A minibinder for a transposase IS200-like domain

The surface this binder covers has three parts: a helical face with exposed hydrophobic and basic side chains, the loop that follows it, and an arginine-bearing stretch at the N-terminus. It belongs to the transposase IS200-like domain-containing protein of Spirochaetes bacterium GWB1_27_13. Every structure and binding outcome here comes from computation, not from experiment.

Target sequence: MRQPRELKPGATYHVTATINKFDNIFDPDDIKDMFLRVINEANIKYKFELSNFCIVRNHIEFILKPLKESLSKIMQWILSVFAMRYNHKHEINGHVWYDRFKSRIIETEEEIEASFKLISQRPVEEKLAKKASEYEYCGISLIIKGIFDLIKKPPKNLLELAFNY

Starting binder, 88 residues: MLFFDELTDFDVDDPERFFERLGEKFDSFYENLEDVPREVLKNFLRLLREILEEGYDEDEFIERFAELVYGVFGFWMDEDYLEEALFR

In silico complex, binder last:
């Protein structure tokens, strides 16, 4: 008997997906570019707001609010498309993702801010950058550049955080 | 008629038809099928046949099917979405 995912209409989610065996498949830029292309394609295909993201070493994280399609549908599309493209590129079969994606509902401004900080600091924690603002494959890179095609323009408090990294 | 009934009426030697049907509900398969070797697709169907021959309820099938997709394609299907597509 399986346990259903916790879903709530209109909710914002902190989403995490981890690579099988915790392999750092995202260290090469071309693999991060591949995943980013899939996210951008999903943004055209589905209606959602993306407030932050990171693509680091062996995992990805999102702050994502579905607007029409369910979280599960959006995430299944993203993860399945990446997995099939990754396997094709490397001429392999099987296991890309470690497990089902994990999600938690984040409701208050404090919770959203906390998640935003965690995601932004992942590259520093993973020793990919000395400052969060220096890492290209995170939502704050787009925010600092003023590029809001993929990332929703943040409210003032998060915008100030992005510029103070 | 349930999508499950249509989907499980397949020929192991015609994986293209099976995955075309699957793609009607899960369009990532349809959009990326050409990237998967044909023998991998046939092996998926052989394993699916084994699951069907063992007998089980809907929840057990959903779990086994998700595990099969993971083992062959490397990603996990969301089981609530899978239940809705197959049995609702």
């Amino acid at each position: 008997m399986r346990q259903p995912r916790e879903l709530k209409p209109g909710a914002t989610y902190h989403v995490t997906a981890t690579i099988n065996k915790f392999d750092n498949i995202f260290d090469p830029d071309d693999i991060k570019d591949m995943f980013l292309r899939v996210i951008n394609e999903a943004n055209i295909k589905y209606k959602f707001e993306l407030s932050n993201f990171c693509i680091v070493r062996n995992h990805i994280e999102f702050i994502l609010k579905p607007l029409k399609e369910s979280l599960s549908k959006i995430m299944q599309w993203i993860l399945s498309v990446f997995a099939m493209r990754y396997n094709h590129k490397h001429e392999i079969n099987g296991h890309v993702w470690y497990d089902r994606f994990k999600s938690r509902i984040i409701e208050t401004e404090e919770e959203i801010e906390a998640s935003f900080k965690l995601i932004s600091q992942r590259p520093v924690e993973e020793k990919l950058a000395k400052k969060a603002s220096e890492y290209e494959y995170c939502g704050i890179s787009l925010i600092i550049k003023g590029i809001f095609d993929l990332i929703k323009k943040p409210p003032k408090n998060l915008l100030e955080l992005a510029f103070n990294y | 008629m349930l999508f499950f009934d249509e989907l499980t009426d397949f020929d192991v030697d015609d994986p293209e038809r099976f995955f075309e049907r699957l793609g009607e509900k899960f369009d990532s398969f349809y959009e990326n099928l050409e990237d998967v070797p044909r023998e991998v697709l046939k092996n998926f169907l052989r394993l699916l046949r084994e699951i069907l021959e063992e007998g089980y309820d809907e929840d057990e099938f959903i779990e086994r099917f998700a595990e099969l997709v993971y083992g062959v394609f490397g990603f996990w299907m969301d089981e609530d979405y899978l239940e809705e597509a197959l049995f609702r």

The binder's third helix lies against the helical face, near target Trp77, Met84 and His88. Its fifth helix and the loop beyond meet the target loop from Gly94 to Arg100, and its sixth helix brings acidic side chains to target Arg2. Each candidate below is made from, and ranked against, the best design so far, called the template.

We begin with p.Phe29Lys, which is predicted to bind about as strongly as the starting design. Both side chains, in the third helix, only graze target Met84. Nearby, binder Glu31 trades a salt bridge with target Lys45 for one with Arg85, binder Tyr30 settles against target Met84, and binder Ser28 loses its hydrogen bond to target Ser80. These shifts may offset one another. The template stays.

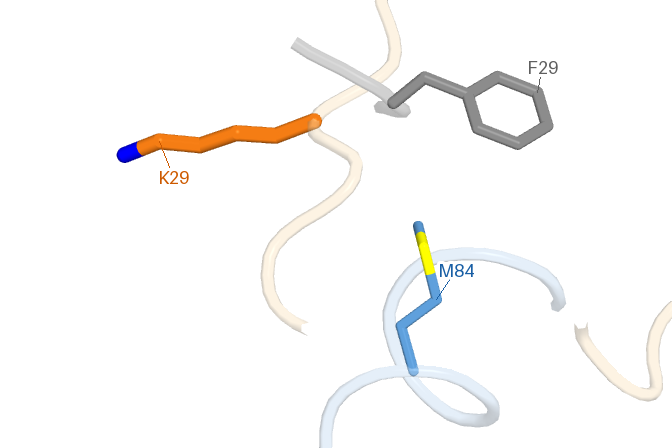
The p.Phe29Lys site beside target Met84, with the old side chain in gray, the new one in orange and the target in blue. In every panel, a dashed line is a polar contact in that particular model; the text goes by what most predictions agree on, which may be fewer bonds.

The p.Trp76Asp candidate, modelled with the target, appears to be a far weaker binder. In the template, this loop tryptophan rests against target Asp99 and Arg100; with aspartate, the binder cannot be placed reliably. Losing a broad aromatic surface and bringing a negative charge toward Asp99 could both contribute. Tryptophan is retained.

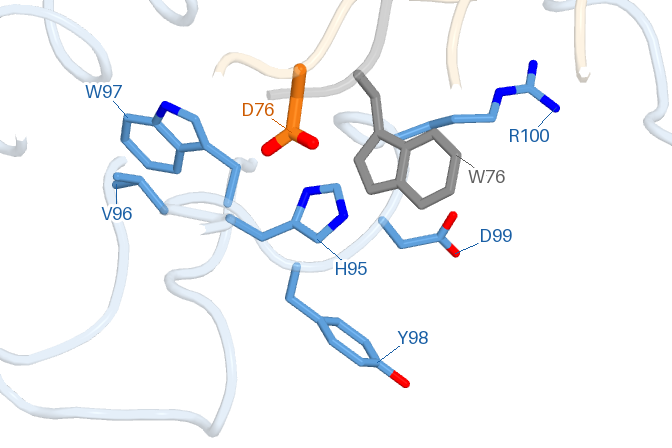
The p.Trp76Asp site with target residues His95 to Arg100.

Candidate p.Glu31Asp+p.Gly74Ala shows greatly reduced predicted binding and is set aside. Binder Glu31 had paired with target Lys45, while the backbone of loop residue Gly74 had hydrogen-bonded to the backbones of target Val96 and Trp97. No dependable complex emerges after the change. Even a methyl group may crowd such a close approach of two chains, but the shorter acid at position 31 could share the blame.

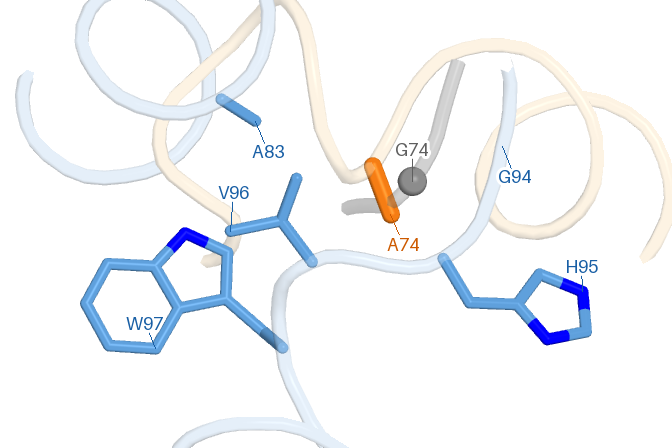
The p.Gly74Ala mutation laid onto the template's pose, near target Ala83 and Gly94 to Trp97.

Applied to the template, p.Ile62Gln+p.Trp76His is predicted to yield a looser binder. Binder Ile62, in the fifth helix, had only brushed target Arg2, whereas Trp76 had lain against target Asp99 and Arg100. Histidine's smaller, more polar ring is the likelier cause, although the mutations are not separated and the new arrangement is too uncertain to read. Neither is kept.

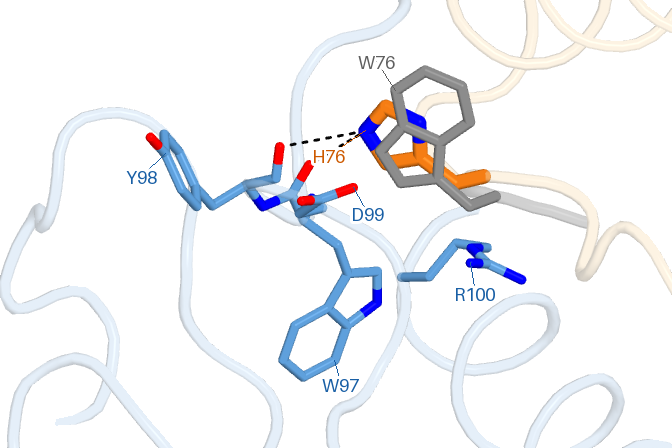
The p.Trp76His site with target Trp97, Tyr98, Asp99 and Arg100.

With p.Glu79Gly, the binder is expected to associate about as readily as the template. Glycine gives up this sixth-helix position's salt bridge to target Arg100 and most of its contact with Arg2. However, binder Glu63 now pairs with that same Arg100, and the backbone of binder Met77 hydrogen-bonds to it, which may make up the loss. The template is unchanged.

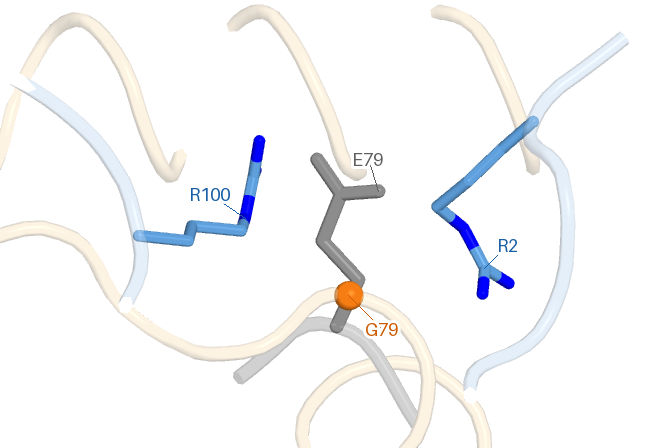
The p.Glu79Gly site with target Arg2 and Arg100.

Next comes p.Asp35Ser, computed to bind about as strongly as the template. Serine, like aspartate, sits against target His88 from the third helix and keeps the backbone hydrogen bond to it. The negative charge therefore seems to add little here. Serine is not adopted.

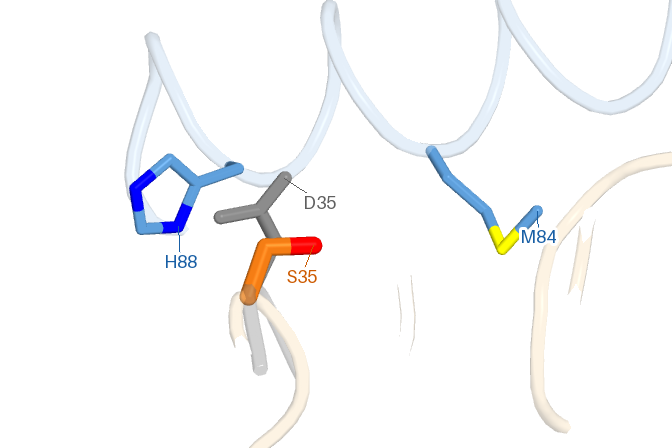
The p.Asp35Ser site with target Met84 and His88.

Modelled in the complex, p.Tyr81Leu appears to be a stronger binder. Tyrosine in the sixth helix lay against target Lys73 and Gln76, and leucine lies against Ser72 and Lys73 instead. A compact aliphatic side chain may fit better beside the hydrocarbon portion of the lysine than a long phenolic one does. This candidate becomes the template.

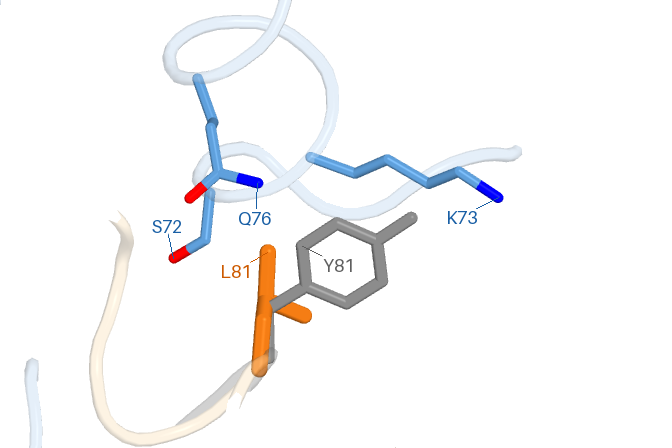
The p.Tyr81Leu site with target Ser72, Lys73 and Gln76.

The p.Gly71Asp candidate shows essentially unchanged predicted binding. Glycine in the fifth helix scarcely reached target Gly94 and His95, while aspartate hydrogen-bonds to His95. Polar groups must shed water to pair up, which may explain why the new bond brings no clear benefit. The template keeps glycine.

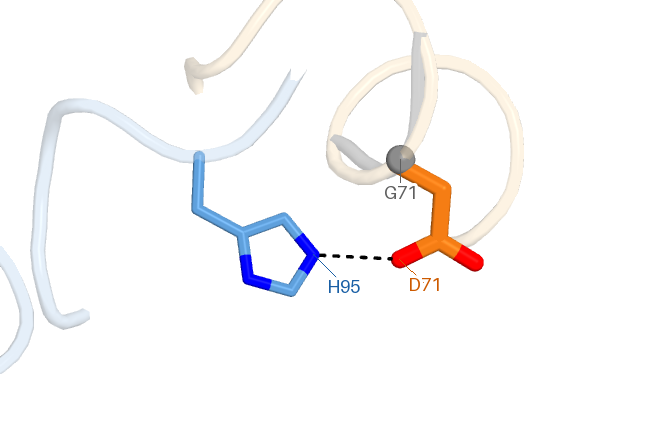
The p.Gly71Asp site with target His95.

Introducing p.Asp35Tyr yields a much tighter binder in the prediction. Tyrosine preserves the packing and backbone hydrogen bond with target His88 and also reaches target Arg85, although binder Phe75 loses contact with target Met84. An aromatic ring can lie along the flat groups of arginine and histidine. Since serine changed little at this position, the gain probably comes from the added surface more than from removing the charge. Tyr35 joins Leu81 in the template.

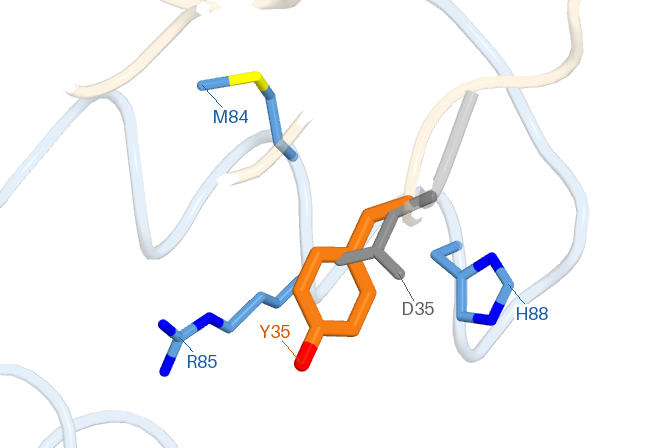
The p.Asp35Tyr site with target Met84, Arg85 and His88.

The binder carrying p.Phe29His is expected to associate less readily than the template. Histidine stays at the fringe of target Met84, as phenylalanine did. Binder Ser28, though, loses both its packing against target Trp77 and its hydrogen bond to Ser80, and binder Glu31 parts from target Lys45. New hydrogen bonds from binder residues 76, 77 and 80 apparently do not compensate. Lysine was tolerated here on an earlier template, so a change in how the helix sits is a more plausible cause than polarity alone. The mutation is dropped.

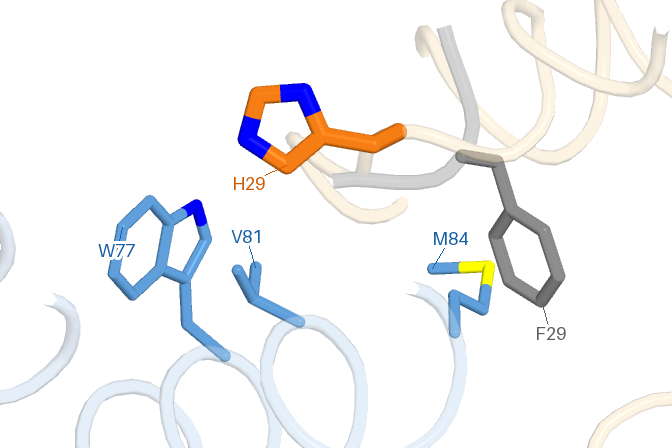
The p.Phe29His site with target Trp77, Val81 and Met84.

Candidate p.Val36Leu is predicted to bind about as strongly as the template. From the loop after the third helix, either side chain makes hydrophobic contact with target Met84. Binder Phe75 replaces Phe73 against that methionine, and binder Val40 leaves target Asn93. The extra carbon seems only to redistribute the packing, and valine stays.

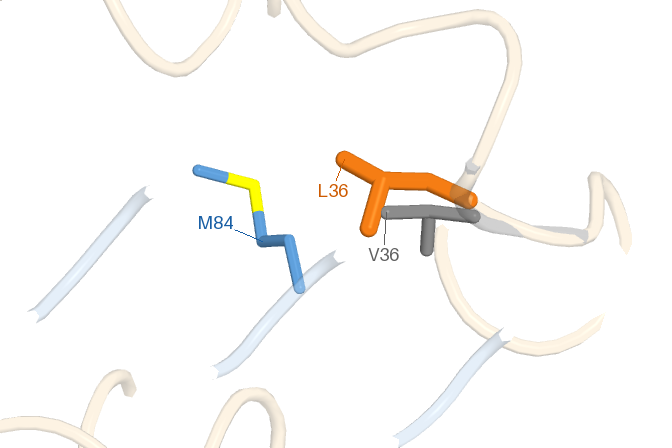
The p.Val36Leu site with target Met84.

In the modelled complex, p.Asn32Asp+p.Glu79Trp looks like a far weaker binder. Binder Asn32, in the third helix, had touched target Val81 and Met84 and hydrogen-bonded to Arg85; aspartate keeps only the Met84 contact. Tryptophan at binder position 79 still lies against target Arg2 and Arg100 but cannot form glutamate's salt bridges with them. Despite new hydrogen bonds elsewhere, binder Ser28 again lets go of target Trp77 and Ser80, and binder Glu31 of target Lys45. A charge beside a hydrophobic patch and a bulky ring between arginines could each be costly, and their effects cannot be told apart. Both are discarded.

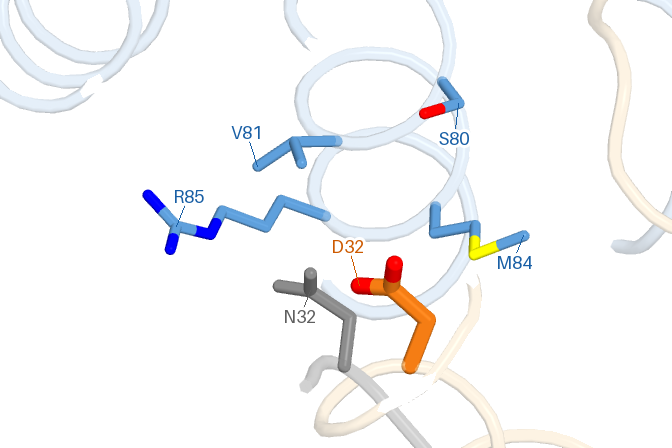
The p.Asn32Asp site with target Ser80, Val81, Met84 and Arg85.

Candidate p.Asp78Ser shows about the same computed binding as the template. This loop residue loses its hydrogen bond and packing with target Ser72 but keeps its backbone bond to target Gln76, while binder Met77 gains a backbone bond to target Arg100. The carboxylate appears dispensable, but with no gain the template stands.

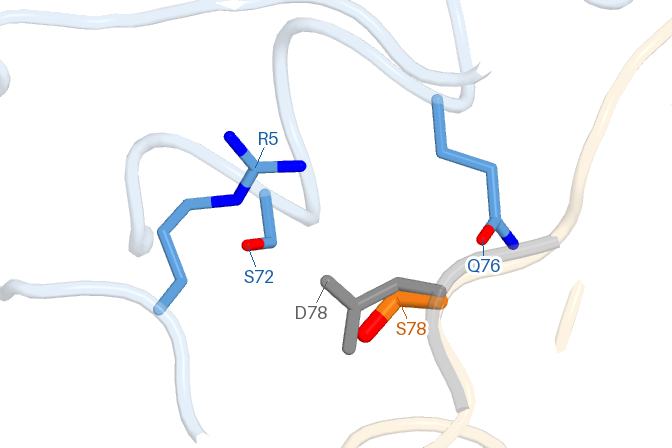
The p.Asp78Ser site with target Arg5, Ser72 and Gln76.

Applied to the template, p.Asn32Gly yields a binder predicted to be roughly equivalent. Glycine loses asparagine's contacts with target Val81 and Arg85 and hardly meets Met84. Binder Glu31 leaves target Lys45 and Trp77 to take over both vacated partners, resting on Val81 and pairing with Arg85, though it now approaches the like charge of target Glu41. This exchange may cover the loss. Glycine is not carried forward.

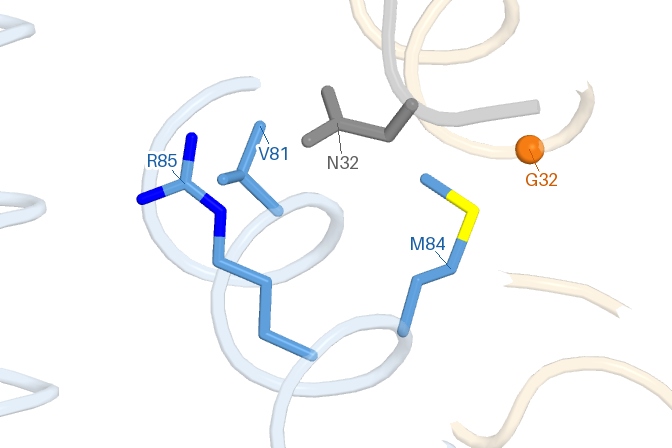
The p.Asn32Gly site with target Val81, Met84 and Arg85.

Next is p.Asn32Ala+p.Gly71Asp, which is predicted to bind more strongly than the template. Binder Ala32 only skims target Met84, binder Glu31 again takes over target Val81 and Arg85, and binder Asp71 adds the hydrogen bond to target His95 that glycine lacked. Similar contacts brought no gain with p.Asn32Gly or with p.Gly71Asp alone, so they do not fully explain the result. Alanine's preference for helices may help, or small effects may add up, but neither mutation can take the credit alone. Both enter the template.

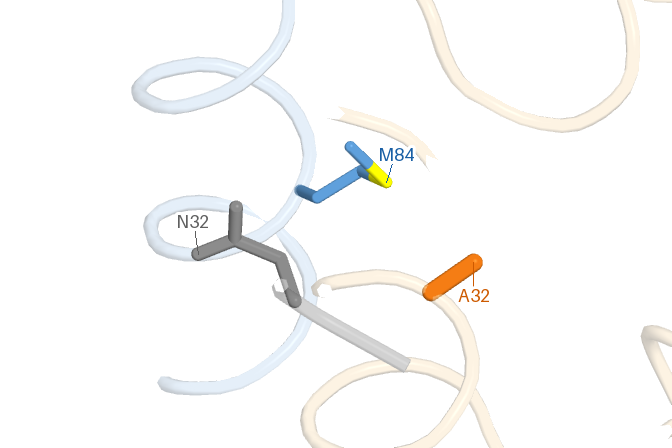
The p.Asn32Ala site beside target Met84, with the previous binder laid onto the new pose.

The p.Phe73Ile candidate, as modelled, appears to be a weaker binder. Isoleucine in the fifth helix keeps the contact with target Met84 and even adds a backbone hydrogen bond to target Asn87, while binder Phe75 shifts from target Ala83 to Gln76. The branched side chain may seat the neighbouring loop less well, though the contacts give no clear answer. Phenylalanine stays.

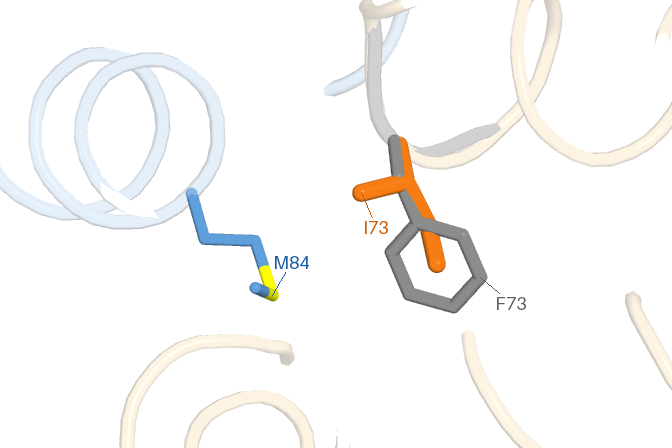
The p.Phe73Ile site with target Met84.

Candidate p.Glu31Leu+p.Ala32Met shows little change in predicted binding. Leucine keeps the contact with target Val81, shedding both the salt bridge to Arg85 and the likely repulsion from Glu41. Methionine reaches target Met84 more fully than alanine did. Binder Val36 and Phe73 lose that contact as Phe75 gains it, and binder Tyr35 adds a hydrogen bond to target Arg85. The gains and losses seem to balance, and the template is retained.

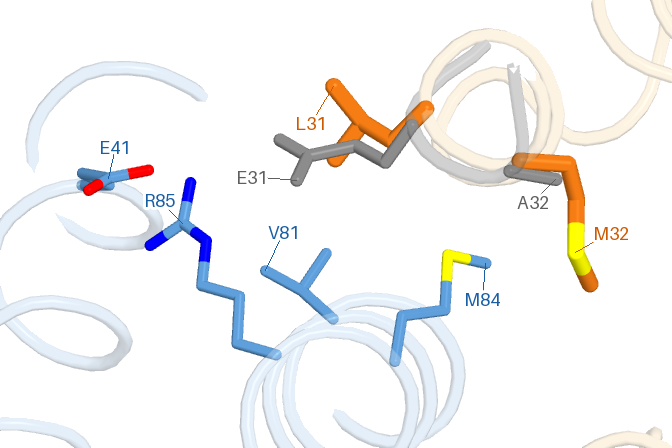
The p.Glu31Leu+p.Ala32Met sites with target Glu41, Val81, Met84 and Arg85.

With p.Gly74Arg, the binder is expected to associate far less readily than the template. Glycine's backbone had paired with target Val96 and Trp97, and with arginine there is no trustworthy placement of the binder. This time the mutation stands alone, which suggests that the site lacks room for a side chain or needs a backbone shape that glycine adopts most easily. Glycine is kept.

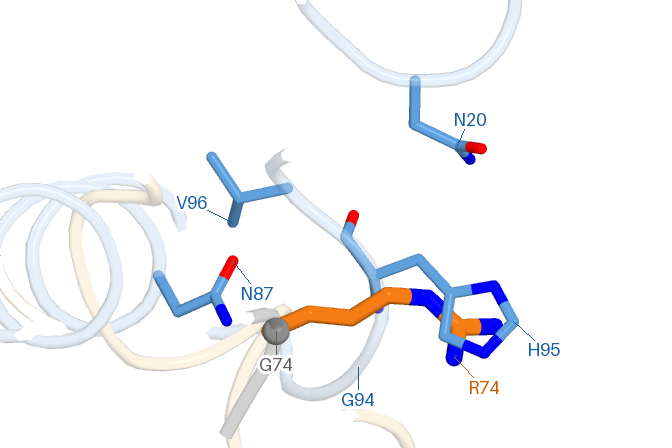
The p.Gly74Arg mutation laid onto the template's pose, near target Asn20, Asn87 and Gly94 to Val96.

The best design of the series is p.Asn32Ala+p.Asp35Tyr+p.Gly71Asp+p.Tyr81Leu. It is predicted to bind far better than the start, and its interface is modelled with confidence.

Final sequence: MLFFDELTDFDVDDPERFFERLGEKFDSFYEALEYVPREVLKNFLRLLREILEEGYDEDEFIERFAELVYDVFGFWMDEDLLEEALFR

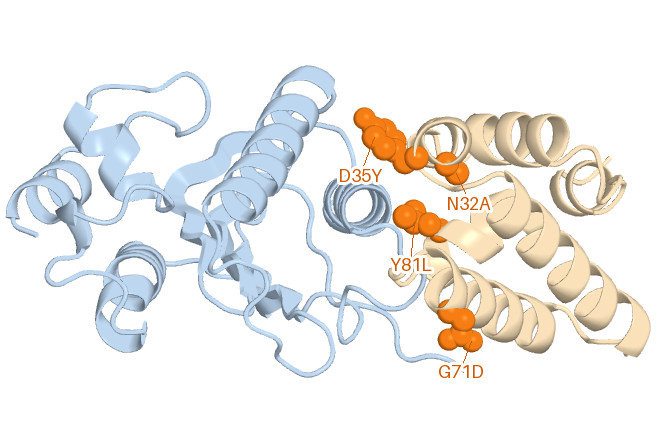
The whole final complex, with the target in pale blue, the binder in pale orange and the side chains that differ from the start as orange spheres.

Against this target, the predictions favor a binder loop that pairs backbone to backbone with target Val96 and Trp97, with glycine at binder position 74 and tryptophan at 76 to cover target Asp99 and Arg100. On the helical face they favor tyrosine at binder position 35 against target Arg85 and His88, phenylalanine over isoleucine at 73 against target Met84, and leucine over tyrosine at 81 beside target Ser72 and Lys73. Binder Ala32 and Asp71 are favored as a pair. The acidic side chains at binder positions 78 and 79 can each be given up with little predicted cost, and extra hydrophobic bulk at 36, or at 31 and 32 together, brings no clear gain.

The predictions argue against adding a side chain at binder position 74, placing a smaller polar residue at 76, or combining aspartate at 32 with tryptophan at 79. They also disfavor histidine at binder position 29, which, like that combination, comes with the loss of binder Ser28's packing against target Trp77.